# Designing an antibody Fv against a DUF1877 family protein

Target, a DUF1877 family protein from Intrasporangiaceae: MGIDVAFFSAPSDAAAAEAERRPGGPLGWPVQVGTRKTGWLRKEAVIEEAGAAFDGFAARGYDGVVNMGKLEELLTGAPYDRLEEDPRWGGEISDDDPPEDCGVLSVTDTLRDALAAAPEGALENIVGAWAQTEELAPQDGEGPTRDDLDRHLAFLHQLRDLAARAHDTGHHLYWYFQT

Starting Fv, with VH and VL each numbered sequentially: VH: QVQLQQSGPGLVKPSGTLSLTCAVSGATNDGYYRKSWVRQSPGRGLEWIGGISGKGNTEYSPSLKSRVTMSVDQPKNQFSLHLTSVTAADTAVYYCARRRRFREYWGQGTLVTVSS VL: DIQLTQSPSSLSVSVGDRVTITCRASQAIRGFAAWYQQKPGKAPKLLLYANTILYSGVPSRFSGSGSGTDFTLTISSLQPEDFATYYCQHQSQGLFFGGGTKVEIK

This is the structural model for those sequences.
């Protein structure tokens, strides 16, 4: 497992940029901040867990650029190659040099809106095709199992719920990753 | 589509200045992209020469920094490399690159030969 | 300055083989690694970013792992089109490349 990831919403790029500086990211994951003595020759880690500062969820195994671009193509019919024209697709959210061990990228508003507006059953209808994209397909060539599809669909429902809340409040979607 | 087109002389005399330009087409929001130059001499691997961050800060390879300058012409959407006091050791294919995390574009490469 | 050492420098392999290429940084870092594929006469092509993330259109037989000083690229079942030279790069610190690994199909 190379990285931990989360999808979250924020009212602006400036607000989302705070997640890059926040210990433990937008969800306030536990981080070690020091050590203390607890006895003779004994030390314990000092752990801070700030807790969630942003509406979001952990989403190991999904990226906010390629996986989301393929999802948007399936939901809207807009060609994947046209995403280069949208500055929010995998977009940098500040002009500061990024941290070396984490980052935040924007997600398109068109994907947020498509997810928020998706009719009942729309995610179920596309999850099979999404699971078979080159980047998500199982390595063994057998195609996705039922368990794979259930896992992908659970993620899509979490993302849709986040997108709907973001749409309702005028917030944008973002993807956070850390080592 | 975003394309990077390189231009500049393919032959440079020893002790002269190597100058290359990379023109970016098909893009209008270039201020967030890191721009860099990379070279590859015959039989060797890739060597990073230097780059300009999204903030406009330059970084150069320590082995080349006394001889290298990079610049950006933002209205023309171009960036350039200048390498002074060249020798035969600077003969290589030179590539420009433009990157924003998961979006990376390369020029076609320019063979520059340093020869009298 | 971070130096990246790749191993092995070359491989002779057959279609279907599992291939593992390693990249070692000269000092421990909390950055991300990228992996590139380069075929003769062509510019390098990004395969992986942020240690494990596949670039668009890169098949899942490519995978990456590692942290700190040690990073790996794995090809789970080599295909004929995978003949190339592979480079690691540290994404955050001067963008230095590893020395490259030439993968030759037997």
């Amino acid at each position: 497992m190379g990285i931990d990831v989360a999808f979250f919403s924020a009212p602006s790029d400036a607000a989302a940029a705070e997640a890059e500086r926040r210990p433990g990211g937008p969800l306030g994951w536990p981080v070690q901040v020091g050590t203390r003595k607890t006895g003779w020759l004994r030390k314990e880690a000092v752990i801070e867990e700030a807790g969630a500062a942003f509406d979001g969820f952990a989403a190991r195994g999904y990226d906010g650029v390629v996986n989301m671009g393929k999802l948007e193509e399936l939901l809207t019919g807009a060609p994947y190659d046209r995403l280069e024209e949208d500055p929010r697709w995998g977009g940098e959210i500040s002009d500061d040099d990024p941290p070396e061990d984490c980052g935040v990228l924007s997600v398109t508003d068109t994907l947020r809106d498509a997810l928020a507006a998706a009719p009942e059953g729309a995610l179920e209808n596309i999850v099979g095709a999404w699971a078979q994209t080159e980047e998500l397909a199982p390595q063994d060539g057998e195609g996705p199992t039922r368990d794979d599809l259930d896992r992908h669909l659970a993620f899509l429902h979490q993302l849709r719920d986040l997108a709907a809340r973001a749409h309702d409040t005028g917030h944008h979607l973002y993807w956070y990753f850390q080592t | 589509q975003v394309q990077l087109q390189q231009s500049g002389p393919g032959l440079v005399k020893p002790s002269g200045t190597l100058s290359l330009t990379c023109a970016v087409s098909g893009a209008t929001n270039d201020g967030y992209y890191r721009k860099s130059w990379v070279r590859q001499s015959p039989g060797r691997g890739l060597e990073w020469i230097g780059g300009i961050s999204g903030k406009g800060n330059t970084e150069y390879s320590p082995s080349l920094k006394s001889r290298v300058t990079m610049s950006v012409d933002q209205p023309k959407n171009q960036f350039s490399l200048h390498l002074t006091s060249v020798t035969a050791a600077d003969t290589a294919v030179y590539y420009c690159a433009r990157r924003r995390r998961f979006r990376e574009y390369w020029g076609q490469g320019t063979l520059v030969t340093v020869s009298s | 300055d971070i130096q990246l050492t790749q191993s092995p420098s070359s491989l002779s392999v057959s279609v279907g083989d599992r291939v593992t290429i390693t990249c070692r940084a000269s000092q421990a870092i909390r950055g991300f690694a990228a992996w590139y594929q380069q075929k003769p006469g062509k510019a390098p092509k990004l395969l992986l970013y942020a240690n494990t993330i596949l670039y668009s259109g890169v098949p899942s037989r490519f995978s990456g792992s590692g942290s700190g000083t040690d990073f790996t690229l794995t090809i789970s079942s080599l295909q004929p089109e995978d003949f190339a030279t592979y480079y690691c790069q540290h994404q955050s610190q001067g963008l230095f490349f590893g020395g490259g690994t030439k993968v030759e199909i037997k």

All structures and binding outcomes here are computed predictions, and none has been tested by experiment.

## 1. VH Arg101

The binder with VH Arg101 to Phe is predicted to be a weaker hit than the starting design, our first template. In CDR-H3, the arginine lies against the target's Glu92, Pro98, Leu105 and Phe177, a mix of acidic and nonpolar surface. The mutant cannot be placed reliably on the target. Phenylalanine could suit the nonpolar part, but probably lacks the reach and charge that the whole site needs. Arg101 stays.

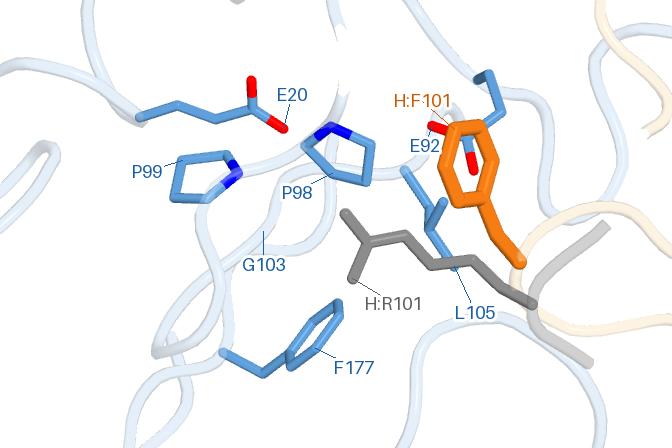
VH Arg101 to Phe, overlaid on the template's pose near target Glu92, Pro98, Leu105 and Phe177, with the old side chain gray, the new one orange and target residues blue. Dashes in these pictures mark polar contacts in a single prediction; the discussion ignores those that don't recur across predictions.

## 2. VH Tyr32

The mutant carrying VH Tyr32 to Asn behaves in the prediction as a greatly improved binder. The CDR-H1 tyrosine rests on target Asp95, whereas asparagine makes no lasting contact. The gains appear in CDR-H3, where VH Arg101 forms a salt bridge with target Glu20 and VH Arg103 forms one with Glu84. Removing the bulky ring may let the Fv settle closer to these acids. This mutant becomes the template.

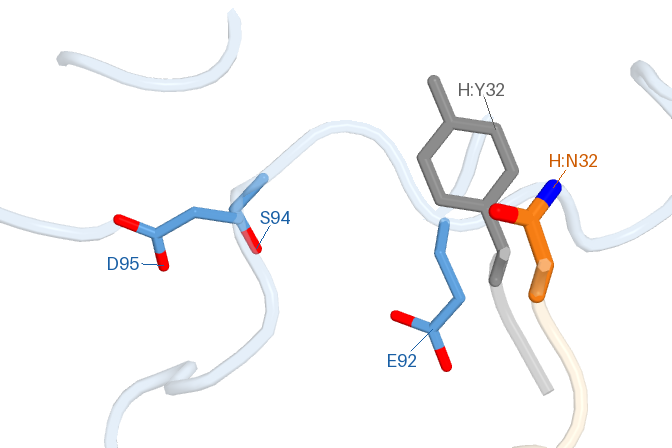
VH Tyr32 to Asn, with target Glu92, Ser94 and Asp95.

## 3. VH Arg34 and Arg101, VL Tyr49 and Leu54

Combining VH Arg34 to Leu, VH Arg101 to Asn, VL Tyr49 to His and VL Leu54 to Ile is predicted to strongly disfavor complex formation. In the template, VH Arg101 pairs with target Glu20 and Glu92, VL Leu54 lies against Glu135, and VL Tyr49 grazes Phe177. VH Arg34 has no stable contact.

No dependable pose emerges. Losing Arg101 is a plausible cause, given the first mutant, but the changes cannot be separated. The template stands.

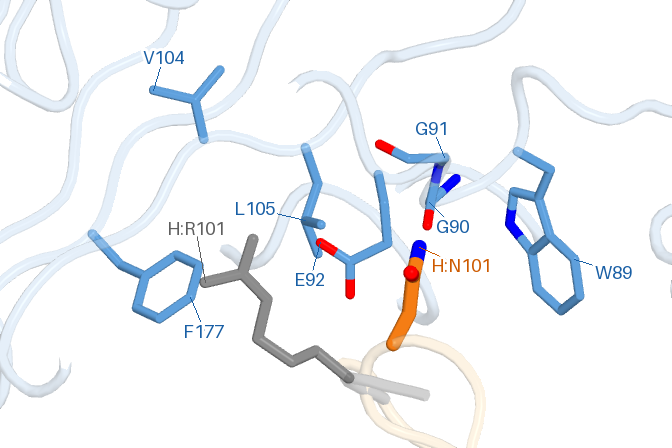
VH Arg101 to Asn, overlaid on the template's pose near target Glu92, Leu105 and Phe177.

## 4. VL Ile53

With VL Ile53 to Thr, the binder is a much weaker predicted hit than the template. This CDR-L2 isoleucine sits against target Ile3, Asp63 and Trp175, and the mutant has no convincing placement. Threonine keeps the branched shape but is smaller and more polar, so it probably covers this largely hydrophobic patch poorly. The change is dropped.

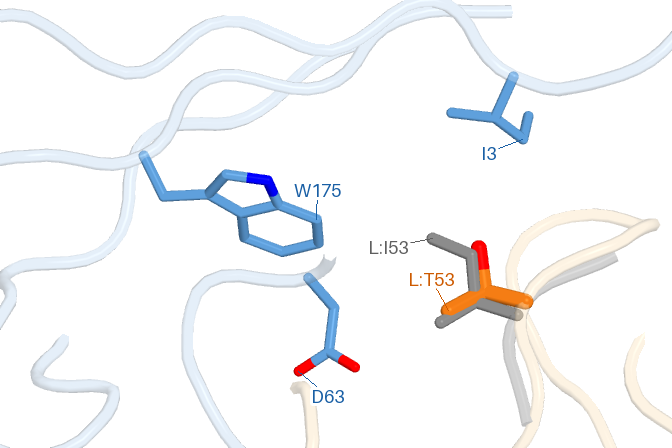
VL Ile53 to Thr, overlaid on the template's pose beside target Ile3, Asp63 and Trp175.

## 5. VH Glu59

The VH Glu59 to Tyr mutant is modelled as roughly equivalent to the template. The CDR-H2 glutamate has no regular target partner, and tyrosine only brushes Asp97. Elsewhere, VH Phe102 meets target Phe177 and VL Gly31 makes a backbone hydrogen bond with Glu100. These additions bring no clear benefit, and the template is unchanged.

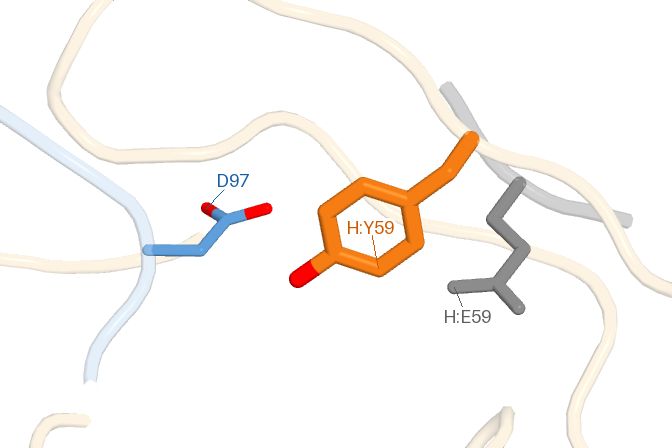
VH Glu59 to Tyr, with target Asp97.

## 6. VL Ile53

Changing VL Ile53 to Phe likely favors complex formation. The ring keeps the contacts with target Ile3, Asp63 and Trp175 and also reaches Val5, on a strand. Together with the threonine result, this suggests that the patch rewards a large hydrophobic side chain.

VL Tyr49 also gains a hydrogen bond to target Asp63, and VH Phe102 meets Phe177. VH Arg101 loses its salt bridges to Glu20 and Glu92, so those particular pairings appear dispensable. The mutant is the new template.

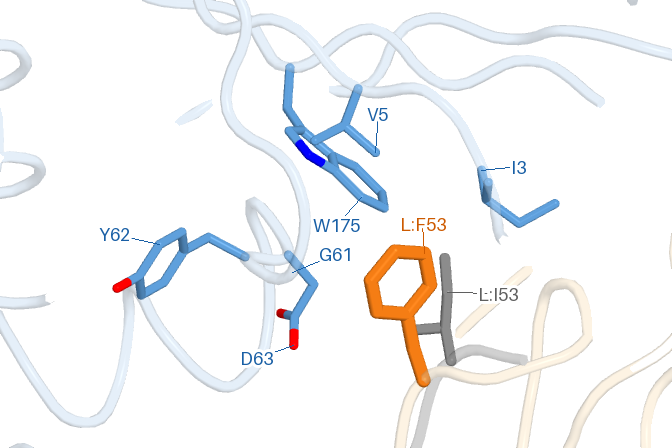
VL Ile53 to Phe, with target Ile3, Val5, Asp63 and Trp175.

## 7. VH Arg103 and VL Leu54

The binder with VH Arg103 to Tyr and VL Leu54 to Phe is predicted to be a hit comparable to the template. Arg103 lies against target Trp89 and forms a salt bridge with Glu84, while tyrosine holds on to neither. At VL 54, phenylalanine rests on target Glu135 just as leucine does. Both positions seem tolerant, although opposing effects could cancel. Neither change is kept.

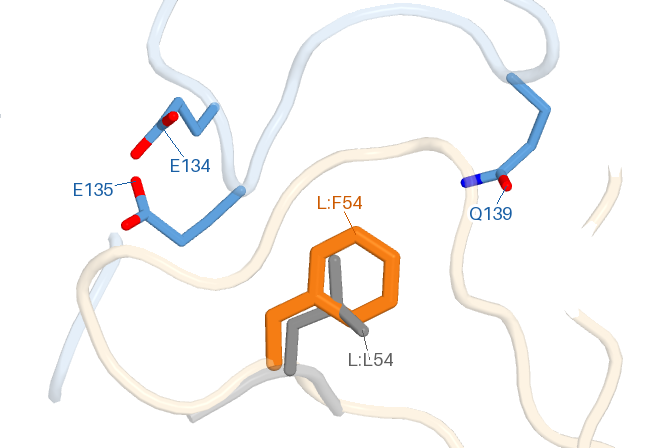
VL Leu54 to Phe, with target Glu134, Glu135 and Gln139.

## 8. VH Arg101 and Arg103, VL Arg30 and Asn51

The mutant with VH Arg101 to Lys, VH Arg103 to Leu, VL Arg30 to Met and VL Asn51 to Arg behaves computationally as a severely compromised binder. In the template, the VH Arg101 side chain hydrogen-bonds to the backbone of target Pro99 and Cys102. VH Arg103 and VL Arg30 pair with Glu84 and Asp101 respectively, and VL Asn51 touches Ile3.

The mutant finds no reliable pose. Lysine may not reproduce arginine's spread of hydrogen bonds, the salt bridges may be missed, or a long charged residue may crowd Ile3. No single change can be blamed, and the template stays.

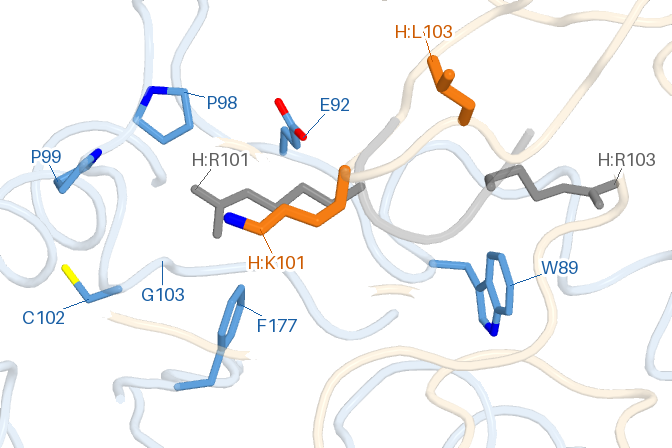
VH Arg101 to Lys and Arg103 to Leu, overlaid on the template's pose near target Trp89, Glu92, Pro99, Cys102 and Phe177.

## 9. VL Arg30

VL Arg30 to Lys likely leaves complex formation unaffected. Either CDR-L1 residue lies against target Asp101 and forms a salt bridge with it, so this acidic loop seems to accept both basic side chains. The template keeps arginine.

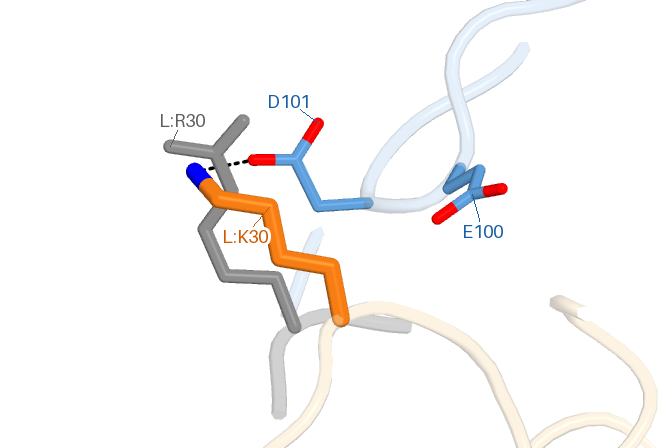
VL Arg30 to Lys, with target Glu100 and Asp101.

## 10. VH Asn32 and Lys55, VL Arg30 and Phe53

A binder combining VH Asn32 to Arg, VH Lys55 to Gln, VL Arg30 to His and VL Phe53 to Val is a far weaker hit than the template in the prediction. Its position on the target is uncertain. Valine probably underfills the patch at target Ile3, Val5 and Trp175, consistent with the other VL 53 mutants. However, the mutant also restores bulk at VH 32 and removes positive charge beside target Asp95 and Asp101, so the cause remains open. All are discarded.

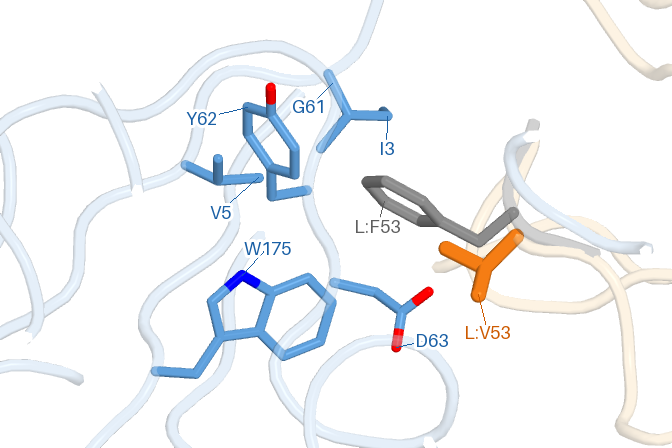
VL Phe53 to Val, overlaid on the template's pose beside target Ile3, Val5, Asp63 and Trp175.

## 11. VH Glu59 and Glu104

The mutant pairing VH Glu59 to Tyr with VH Glu104 to Asn is modelled as an improved binder. Tyr59 lightly touches target Asp96 and Asp97, while neither residue at VH 104, in CDR-H3, makes a persistent contact. VH Asn57 gains a hydrogen bond to target Asp96 and VL Ser56 one to Tyr80, though VH Arg103 loses its salt bridge.

Removing the glutamates may ease repulsion from this acidic target. Tyr59 alone was neutral on an earlier template, which hints at Asn104 or the combination, but Asn104 is never tested alone. Both enter the template.

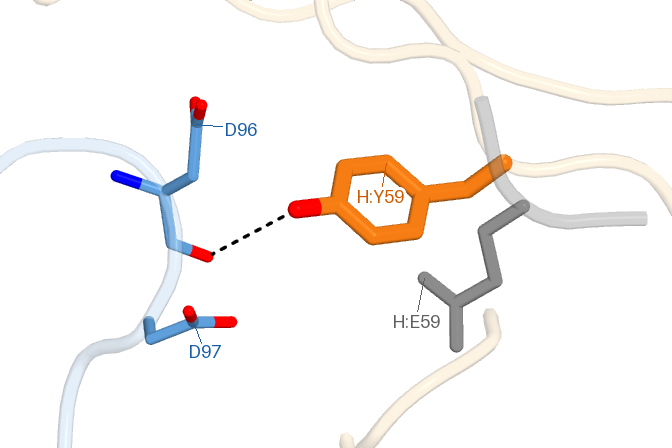
VH Glu59 to Tyr, with target Asp96 and Asp97.

## 12. VH Arg99 and Arg100, VL Arg30 and Gln93

Together, VH Arg99 to Glu, VH Arg100 to Lys, VL Arg30 to Lys and VL Gln93 to Ser likely favor complex formation. In CDR-H3, Arg100 hydrogen-bonds to the backbone of target Pro87, whereas Lys100 bonds to that of Asp86 and Trp89. VH 99 has no firm contact before or after. VL Lys30 stays against target Glu100 and Asp101 without the salt bridge, and VL Ser93 gives up glutamine's hydrogen bond to Glu100.

Meanwhile, VH Asn32 meets target Pro87, VH Tyr33 bonds to the Glu84 backbone, and VH Arg101 regains its Glu92 salt bridge. A better fit along this stretch may explain the gain, though no single change can take credit. The Fv becomes less positive, so net charge alone is a poor guide. The whole set is carried forward.

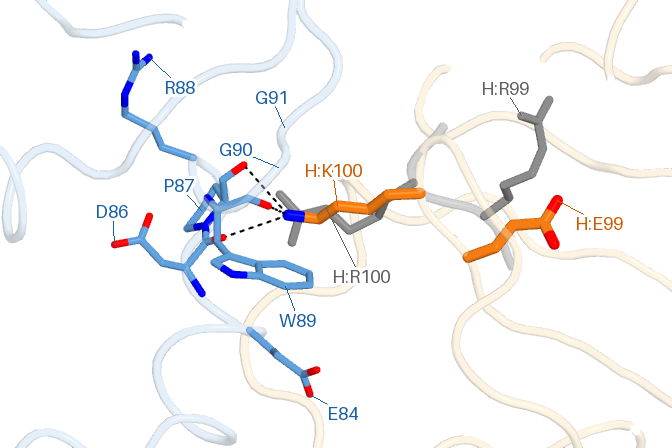
VH Arg100 to Lys and Arg99 to Glu, with target Glu84, Asp86, Pro87 and Trp89.

## 13. VL Ser93

The binder with VL Ser93 to Leu is predicted to be a weaker hit than the template. Neither residue at this CDR-L3 position engages the target steadily, so local contacts do not explain the result. Farther away, VH Phe102 gains hydrophobic contacts, but VH Asn32, Tyr33 and Arg98 lose their hold on target Pro87, Glu84 and Glu85 respectively. The effect may be indirect. Serine stays.

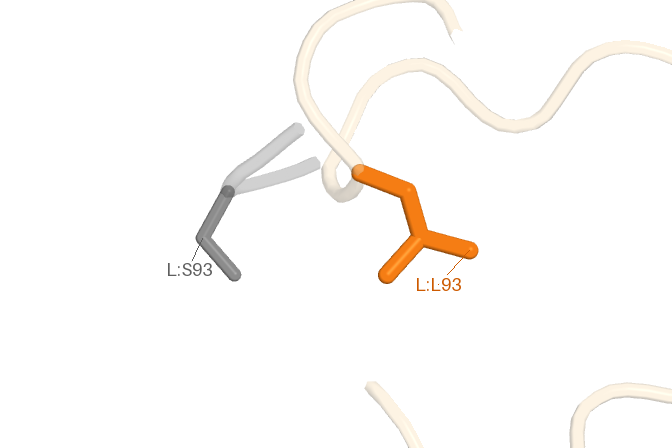
VL Ser93 to Leu, with the template overlaid on the mutant's pose and no target residue near enough to draw.

## 14. VH Arg103

The VH Arg103 to Ile mutant behaves in the model as a binder on a par with the template. Arginine has no stable contact by now, and isoleucine nestles against target Val65 and Trp89. That nonpolar match may be offset by losses elsewhere: VL Lys30 and Gly31 leave target Glu100, and VL Tyr49 leaves Trp175. The template is retained.

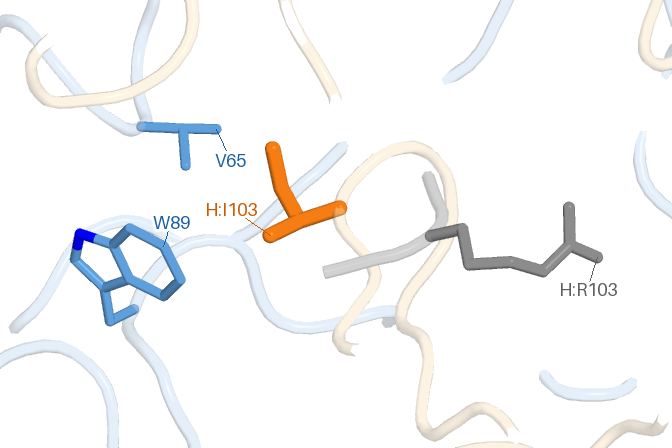
VH Arg103 to Ile, with target Val65 and Trp89.

## What the predictions favor

The best design is mutant 12, predicted to bind far better than the start and with a confidently modelled interface. It carries VH Asn32, Tyr59, Glu99, Lys100 and Asn104, and VL Lys30, Phe53 and Ser93.

Its sequence is: VH: QVQLQQSGPGLVKPSGTLSLTCAVSGATNDGNYRKSWVRQSPGRGLEWIGGISGKGNTYYSPSLKSRVTMSVDQPKNQFSLHLTSVTAADTAVYYCAREKRFRNYWGQGTLVTVSS VL: DIQLTQSPSSLSVSVGDRVTITCRASQAIKGFAAWYQQKPGKAPKLLLYANTFLYSGVPSRFSGSGSGTDFTLTISSLQPEDFATYYCQHQSSGLFFGGGTKVEIK

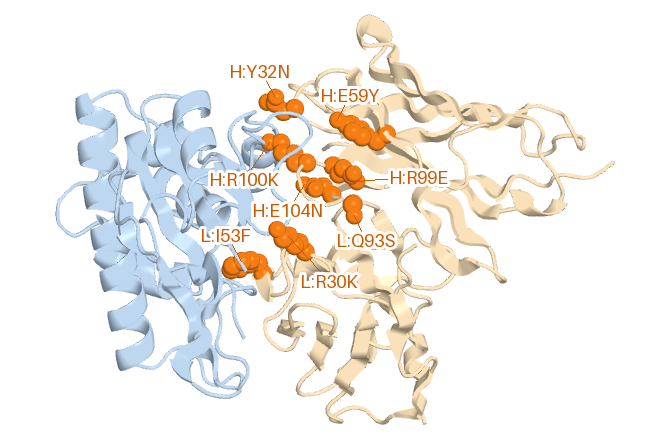
The final complex, with the target pale blue, the binder pale orange and side chains that differ from the start as orange spheres.

The predictions favor aromatic cover for the target's hydrophobic surface. VL Phe53 lies over Ile3, Val5 and Trp175, and is preferred to isoleucine. The untested VL Phe32 covers Phe177, while VL Tyr49 meets Val65 and Trp175 and hydrogen-bonds to Asp63.

The acidic regions suit well-placed basic and polar residues. VH Arg101 pairs with target Glu92, and every mutant replacing it fares worse, although only phenylalanine is tested alone. VH Arg98 pairs with Glu85, VH Lys55 pairs with Asp95, and VH Lys100 bonds to the loop backbone at Asp86 and Trp89. VL 30 accepts arginine or lysine beside Asp101, and VH 103 appears permissive.

At VH 32, small, polar asparagine is strongly favored over tyrosine. The predictions also argue against shrinking VL 53, replacing VH Arg101 or putting leucine at VL 93. Added contacts alone are no reason to keep a change, since they can come with losses across the interface.